User: The target is a TauD/TfdA family dioxygenase from Alphaproteobacteria, and the binder is a nanobody.

Target sequence: MELSHRMRPCRYVVLGCLDPGVPPVATTLLDRHTVNFSPNERALLRSAAVLVRSGRRSFYSTFLPEGEEYLRFDVGCMEAVDDRGREAIRMLEDRLAQSSPVEHHWQTGEILVIDNWRALHGRARTGVAVGRRLLRIMIDG

Starting nanobody: QLQLVESGGGLVQAGGSMRLSCAASRNVKYFPMGWHRQAPGKQRELVAKIRKDDADYADSVKGRFTISRDNTKNTVYLQMNSLKVEDTAVYYCAAIVQIIGKKYWGQGTQVTVSS

A model of the two together, with the target as the first chain:
């Protein structure tokens, strides 16, 4: 199965804060290069297959393309299908758990530009944030 | 897959002590770990968390509760001293991968503090 360019993540994500919400929720950021994956770990990430769910469609991928331009890891849409994929997810979770992500605490009017190929990003917590409104713009590389 | 199993709960008199354990199905040395609790009719709240050996506590339990871990047993503990009736809750163990927002939860263990 040949993967399409639509399976390539956007290069930049631009977030604009209209309302940080109550209570506010920070955006977490981690530069993947600070994780310092070993050569064996990178080889596992390049070779381990995962099923990526995209709406009603799905496709197989790895976590790290051969050129290592980006790191694909999104627990909401990626599922291991064999022991190698489960090993890769376990290793990623262990290494990411060792990391110290930066928290961006929003104020109204702030704009954050994220290099999505280099940085992992998420929400600092999943609870309710009444009135929270972030505008999102995705820019292809 | 990571499984967490809490134990050590039960009935205890006010002023007493109790130690909860959370056994993990694999090595959690690098995971930020935490204890949460949920009293009847209330939302689940963070009680204590530990990252490596750096611990942090909710104000309501500071000085009374201690979180610790034994990485050789893949186990996290919550030592609870000077228990109060308001500490009555189901206590849940959690392991967190913060950057991706994933939490692993245990099934919970009931702690009941009688006056």
């Amino acid at each position: 199965m040949e993967l399409s360019h639509r399976m390539r993540p956007c290069r930049y994500v631009v977030l604009g804060c209209l309302d940080p919400g109550v209570p506010p929720v920070a955006t977490t950021l981690l530069d993947r290069h600070t994780v310092n994956f070993s050569p064996n770990e990178r080889a596992l990430l390049r070779s381990a297959a995962v099923l990526v769910r995209s709406g009603r469609r799905s496709f197989y991928s790895t976590f790290l393309p051969e050129g290592e331009e980006y790191l694909r890891f999104d627990v909401g849409c990626m599922e291991a299908v064999d022991d190698r994929g489960r090993e890769a997810i376990r290793m990623l979770e262990d290494r990411l758990a060792q990391s110290s992500p930066v928290e961006h605490h929003w104020q109204t009017g702030e704009i954050l530009v994220i290099d999505n190929w280099r940085a992992l990003h998420g929400r600092a917590r999943t609870g309710v944030a009444v009135g929270r409104r972030l505008l999102r713009i995705m820019i292809d590389g | 897959q990571l499984q967490l199993v809490e134990s050590g709960g039960g009935l205890v008199q006010a002023g007493g002590s109790m130690r909860l354990s959370c056994a993990a199905s694999r090595n959690v040395k690098y995971f930020p770990m935490g204890w949460h609790r949920q009293a009847p009719g209330k939302q689940r709240e963070l009680v204590a968390k530990i990252r490596k050996d750096d611990a942090d506590y909710a104000d309501s339990v500071k000085g009374r509760f201690t979180i610790s871990r034994d990485n050789t047993k893949n186990t996290v503990y919550l030592q609870m001293n000077s228990l109060k009736v308001e500490d009555t809750a189901v206590y849940y163990c959690a392991a967190i991968v913060q950057i991706i927002g994933k939490k692993y939860w245990g099934q919970g263990t009931q702690v009941t503090v009688s006056s």

How does the starting design sit on the target?

Reply: Every structure and binding effect described here is computed, not measured. Numbering runs sequentially along each chain rather than by an antibody scheme.

The nanobody's CDR3 loop reaches into a largely hydrophobic patch. Its Ile99 lies against target Thr28, Leu29, Leu30, Leu96, Leu120 and His121, and its Ile100 against target Phe73 and Val75. On a target helix, Glu93 forms salt bridges with binder Arg26 and Lys102 and a hydrogen bond with binder Tyr104. Tyr30 and Phe31 of CDR1 rest along the same helix.

User: What do Val97→Ile, Ile99→Val and Lys103→Glu in CDR3 do?

Reply: The modelled interface improves, and this design becomes the parent sequence. The larger Ile97 keeps its contact with target Glu93 and also reaches target Leu96. The smaller Val99 sits among target Leu30, Leu96, Pro101 and Leu120, and its backbone now hydrogen-bonds to those of target His121 and Gly122. Binder Glu103 meets target Thr126, where the lysine had no lasting partner.

Nearby, binder Gln98 trades its hydrogen bond to target Glu103 for bonds to target Thr28 and Ala124, and binder Lys102 loses its salt bridge. Valine may let the loop settle closer, but the substitutions' effects cannot be separated.

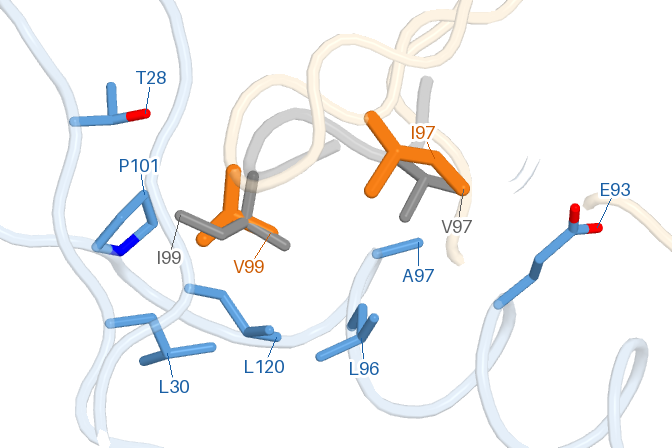
Ile99→Val and Val97→Ile near target Leu30, Glu93, Leu96 and Leu120, with old side chains gray, new ones orange and target residues blue. These views use one predicted model apiece and draw its polar contacts as dashes; some don't hold up in repeat predictions, and the text doesn't count them.

User: How about Arg26→Asn and Tyr30→Ile in CDR1, with Ile100→Lys in CDR3?

Reply: This design ranks far lower, so the parent sequence stays. It has no reliable pose, leaving only the old contacts to reason from. Asparagine cannot replace Arg26's salt bridges to target Glu93 and Asp94, and isoleucine removes the ring lying on target Gln98. Lysine brings a charge to where Ile100 meets target Phe73, Leu96 and Leu120. Any of these could be costly.

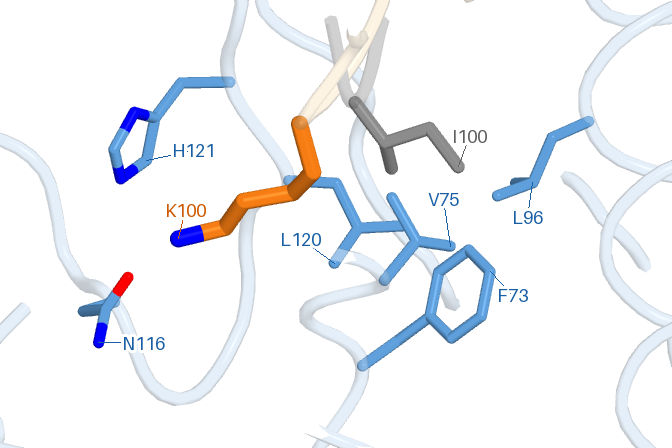
Ile100→Lys with target Phe73, Val75, Leu96 and Leu120.

User: And Tyr30→Phe, Lys102→Glu and Tyr104→Arg?

Reply: By the model, the nanobody is much less likely to bind, and the substitutions are dropped. Its placement is uncertain. In the parent sequence, Tyr104 hydrogen-bonds to and lies against target Glu93, while Lys102 touches target Val75. Arginine might seem suited to glutamate, but may not reproduce the ring's fit. The charge reversal at 102 or the lost hydroxyl at 30 could also contribute.

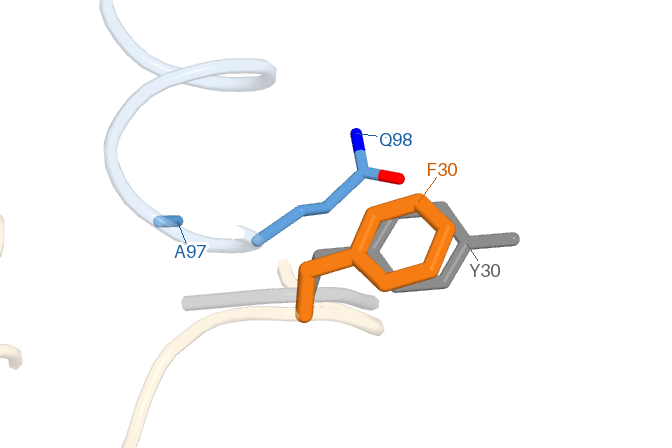
Tyr30→Phe beside target Ala97 and Gln98.

User: What happens with Arg51→Lys in CDR2 and Lys102→Gln?

Reply: The pair is predicted to strengthen binding and is carried forward. Arg51 hydrogen-bonds to the backbone of target Ala97 and Ser99, whereas Lys51 only grazes them. Gln102 touches target Val75 as the lysine does, and binder Val99 loses contact with target Leu120. These contacts do not explain the gain.

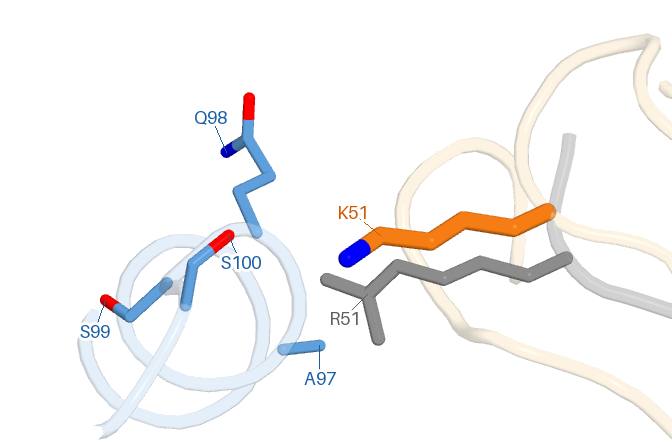
Arg51→Lys next to target Ala97, Gln98 and Ser99.

User: What does Val99→Tyr do alone?

Reply: It makes a far poorer predicted binder, so valine stays. Tyrosine still touches target Leu96 and Pro101, and hydrogen-bonds to the backbone of target Leu96 and Ala97. However, it gives up target Leu30 and the backbone pairing with target His121 and Gly122. Binder Phe31 and Ile97 also lose contacts on the helix. The ring is probably too bulky, displacing the loop at a cost its new bonds cannot repay.

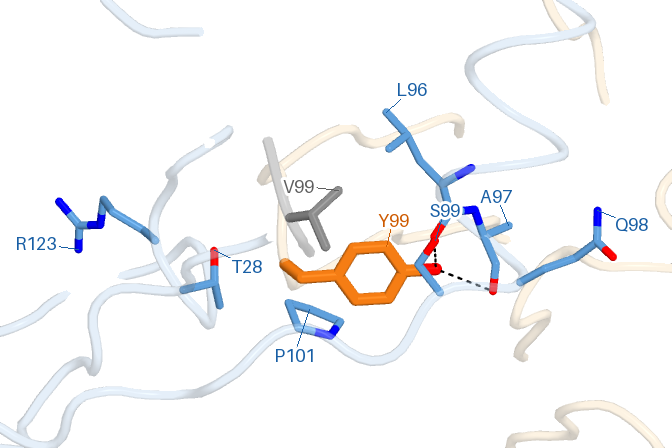
Val99→Tyr among target Leu96, Ala97 and Pro101.

User: How do Phe31→Tyr and Gln98→Asp fare?

Reply: The modelled interface deteriorates, and neither is kept. Tyr31 gains a hydrogen bond to target Asp94 but no longer rests on target Glu93. The shorter Asp98 bonds to the backbone of target Arg125, replacing glutamine's bonds to target Thr28 and Ala124. Binder Val99 loses target Leu96 and its backbone bond to target His121, while binder Arg26 sits near the like charge of target Arg90. The new polar contacts may come at the expense of CDR3's seating.

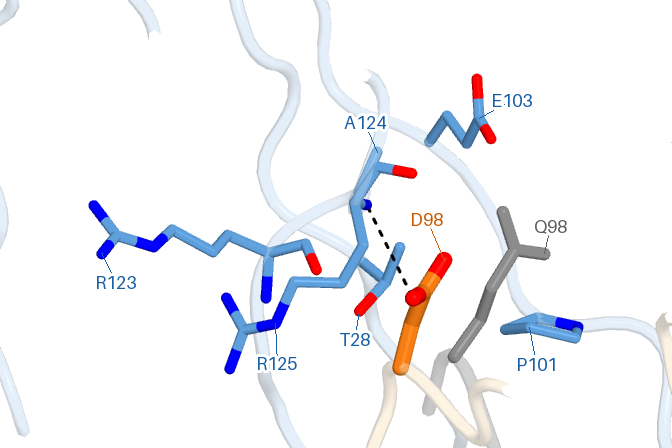
Gln98→Asp with target Thr28, Arg123, Ala124 and Arg125.

User: What about Arg26→Lys, Tyr30→Phe and Phe31→Leu, all in CDR1?

Reply: Together they are predicted to weaken binding greatly, and the parent sequence stands. No dependable pose emerges. The original residues line the target helix, with Arg26 bridging to its Glu93 and Asp94, Tyr30 touching its Asp94 and Gln98, and Phe31 its Glu93 and Ala97. Each substitution is conservative, so side-chain shape may matter here as well as charge and hydrophobicity.

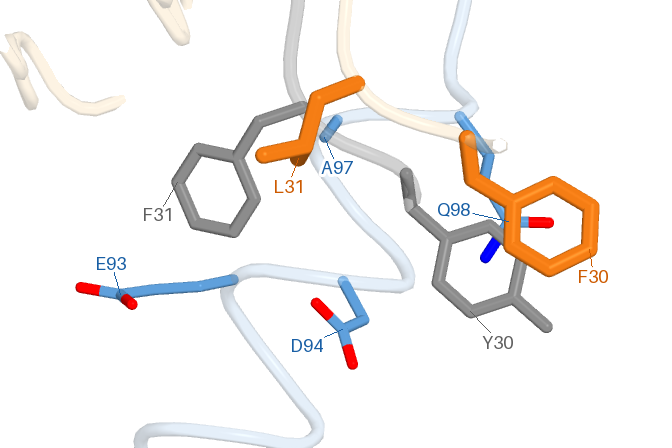
Tyr30→Phe and Phe31→Leu along target Glu93, Asp94, Ala97 and Gln98.

User: And Gln98→Thr, Val99→Asp and Glu103→Leu?

Reply: This design ranks far below the parent sequence and is set aside. The model cannot place it with confidence. Aspartate is a plausible culprit, since burying a charge among target Leu30, Leu96 and Pro101 would be costly. Still, threonine may also miss glutamine's bond to target Ala124, and leucine alters the residue facing target Thr126.

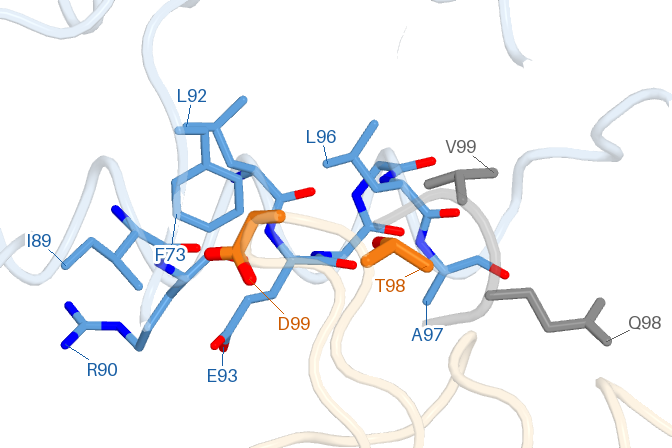
Val99→Asp and Gln98→Thr laid onto the earlier design's pose, with target Phe73, Glu93 and Leu96.

User: What do Asn27→Leu and Glu103→Thr change?

Reply: Predicted binding is about the same, and the parent sequence is retained. CDR1 position 27 only brushes target Asp94 with either side chain, and threonine touches target Thr126 as glutamate does. Binder His36 gains a hydrogen bond to that Thr126, while binder Ile100 loses target Leu96. Both substituted positions seem tolerant, although opposing effects could cancel.

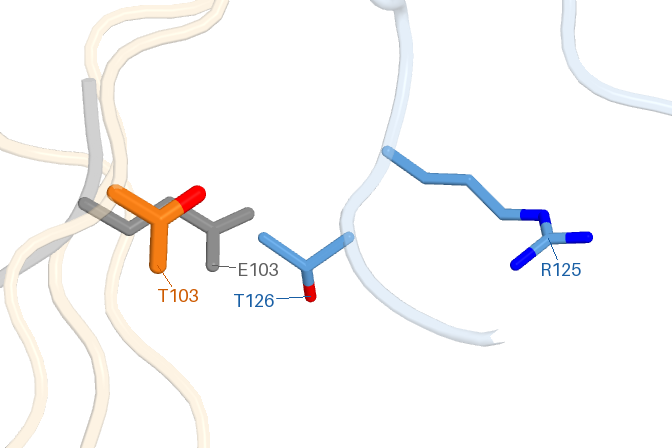
Glu103→Thr beside target Arg125 and Thr126.

User: How does Gly101→Ser in CDR3 do?

Reply: It ranks about level with the parent sequence and is not adopted. Glycine skims target Gly122 and Arg123, while serine hydrogen-bonds to the latter's backbone. That bond may simply replace one to water, giving little net benefit.

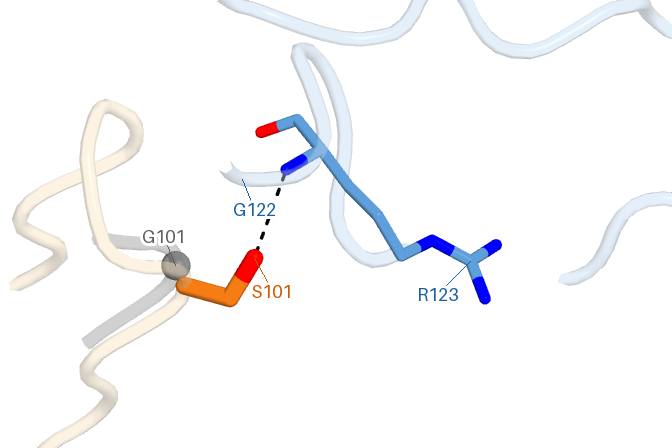
Gly101→Ser near target Gly122 and Arg123.

User: What about Ile97→Arg, Val99→Gln and Glu103→Asn?

Reply: The result is a much poorer predicted binder, and nothing is kept. Its pose is unresolved. In the parent sequence, Ile97 lies on target Glu93, Leu96 and Ala97, and Val99 occupies the adjoining hydrophobic patch. Longer, polar side chains probably suit that surface badly, though the substitution facing target Thr126 may play a part.

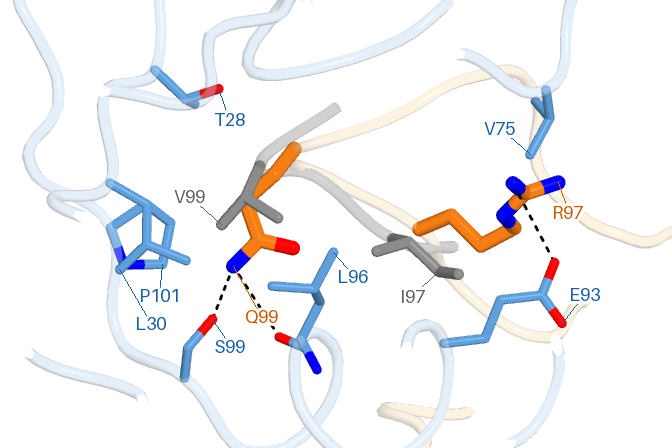
Val99→Gln and Ile97→Arg with target Leu30, Glu93, Leu96 and Pro101.

User: And Arg26→Ser with Val99→Leu?

Reply: Binding is far less likely by the model, so the parent sequence stays. There is no trustworthy pose to inspect. Serine cannot form the salt bridges to target Glu93 and Asp94. Leucine remains hydrophobic but branches farther from the backbone than valine or isoleucine, and might fit poorly between target Leu30 and Leu96. Either substitution could be responsible.

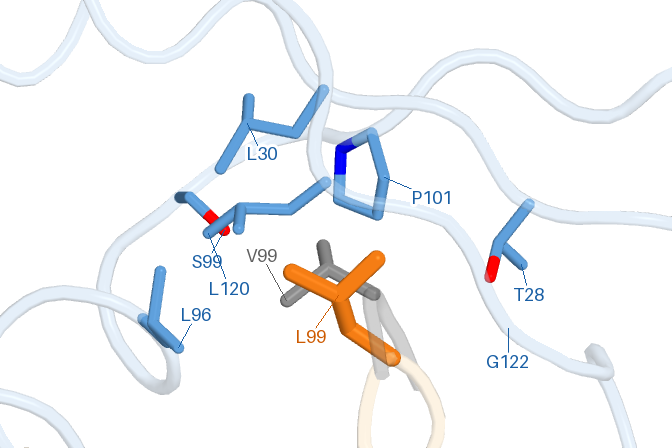
Val99→Leu among target Leu30, Leu96, Pro101 and Leu120.

User: What follows from Pro32→Ala in CDR1, with Ile96→Glu and Gln98→Glu in CDR3?

Reply: The ranking is essentially unchanged, and none is carried forward. Alanine loses proline's faint contact with target Ala97. Glu96 hydrogen-bonds to target Thr126, where isoleucine has no steady partner. Glu98 keeps the backbone bond to target Thr28 but loses target Ala124, perhaps because glutamate lacks glutamine's side-chain hydrogen-bond donor. Gain and loss may balance.

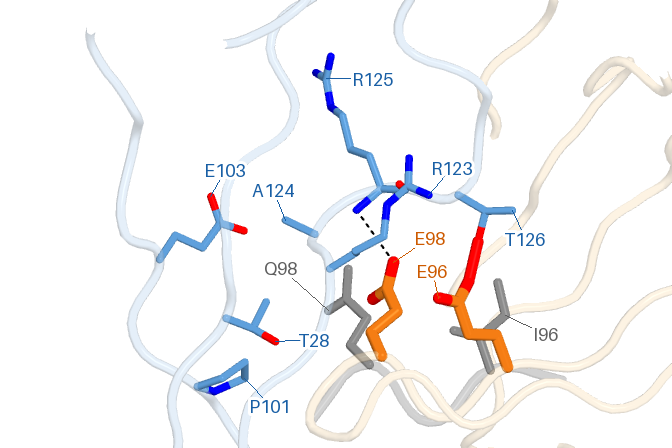
Gln98→Glu and Ile96→Glu near target Thr28, Ala124 and Thr126.

User: What does Ile96→Leu do alone?

Reply: It gives a better predicted binder, which becomes the parent sequence. Unlike isoleucine, leucine settles against the target loop at Arg123, Arg125 and Thr126. Framework His36 also engages target Thr126, and binder Val99 regains target Leu120 while losing its backbone bond to target Gly122. Moving the branch point probably lets the side chain reach the nonpolar portions of those polar loop residues.

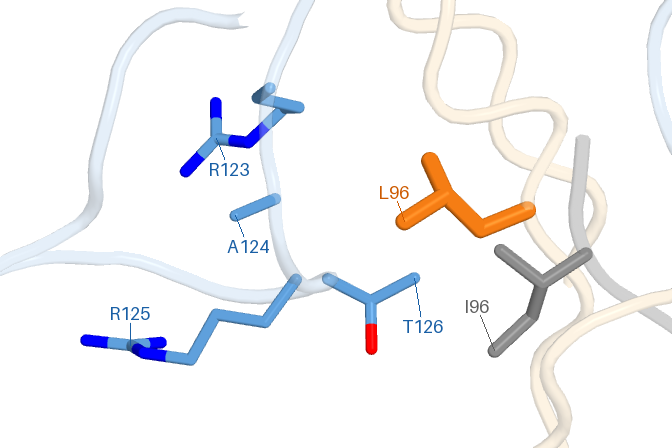
Ile96→Leu beside target Arg123, Arg125 and Thr126.

User: How about Lys29→Glu and Pro32→Ala in CDR1, with Lys52→Arg in CDR2?

Reply: This design ranks higher, and all three are kept. Arg52 hydrogen-bonds to the backbone of target Gln98, where lysine makes no lasting contact. Ala32 lightly touches target Ala124 and Thr126, and position 29 has no steady partner either way. Binder Leu46 and Lys49 now meet target Arg125, and binder Glu103 shifts from target Thr126 to Arg123. Binder Leu96 loses that Arg123, and binder Phe31 loses target Glu93. The new bond or a small repositioning may help, but no single substitution can take the credit.

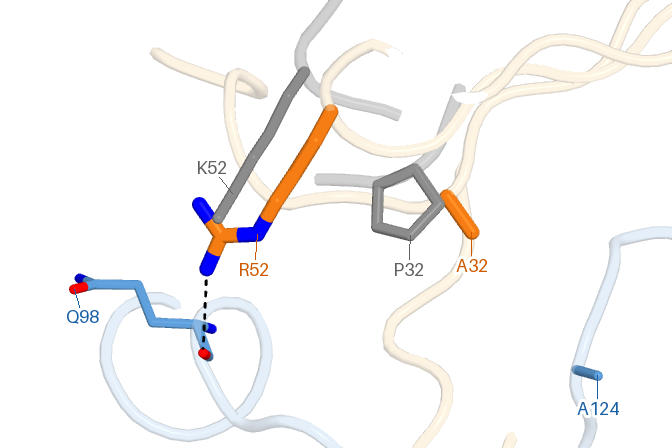
Lys52→Arg and Pro32→Ala with target Gln98 and Ala124.

User: Which design is best overall?

Reply: That last one, which ranks far higher than the start and has a confidently predicted interface. It carries Lys29→Glu, Pro32→Ala, Arg51→Lys, Lys52→Arg, Ile96→Leu, Val97→Ile, Ile99→Val, Lys102→Gln and Lys103→Glu.

Final nanobody: QLQLVESGGGLVQAGGSMRLSCAASRNVEYFAMGWHRQAPGKQRELVAKIKRDDADYADSVKGRFTISRDNTKNTVYLQMNSLKVEDTAVYYCAALIQVIGQEYWGQGTQVTVSS

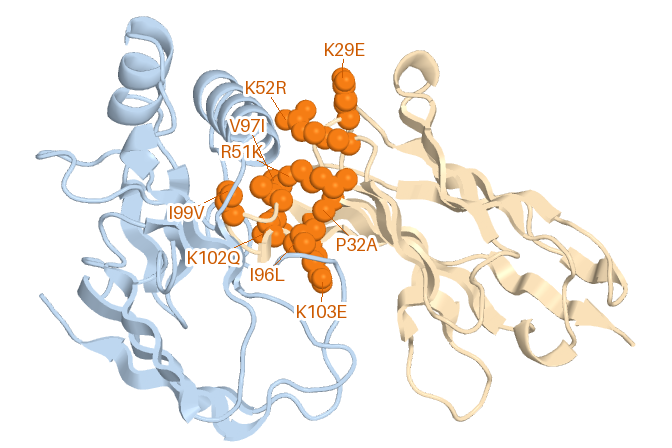
The whole final complex, with the target pale blue, the binder pale orange and side chains that differ from the start as orange spheres.

User: What does this target want from a binder?

Reply: The predictions favor a compact hydrophobic CDR3, with Ile97, Val99 and Ile100 covering the patch around target Leu30, Phe73, Leu96 and Leu120, and Val99 pairing with the backbone of target His121. Alongside, they favor binder Gln98 hydrogen-bonding to target Thr28 and Ala124, and binder Leu96 against target Arg125 and Thr126, the only gain traced to a single substitution.

On the target helix, the favored arrangement has binder Arg26 bridging to the acidic Glu93 and Asp94, binder Tyr104 bonding to Glu93, aromatic rings at binder positions 30 and 31, and CDR2's Lys51 and Arg52 bonding to the backbone.

The predictions argue against a bulky ring at binder position 99. More tentatively, since those substitutions come in groups, they disfavor charged or polar side chains at 97, 99 and 100, and replacing Arg26 or Tyr104. Binder positions 27, 101 and 103 appear more forgiving, and an added hydrogen bond alone need not improve predicted binding.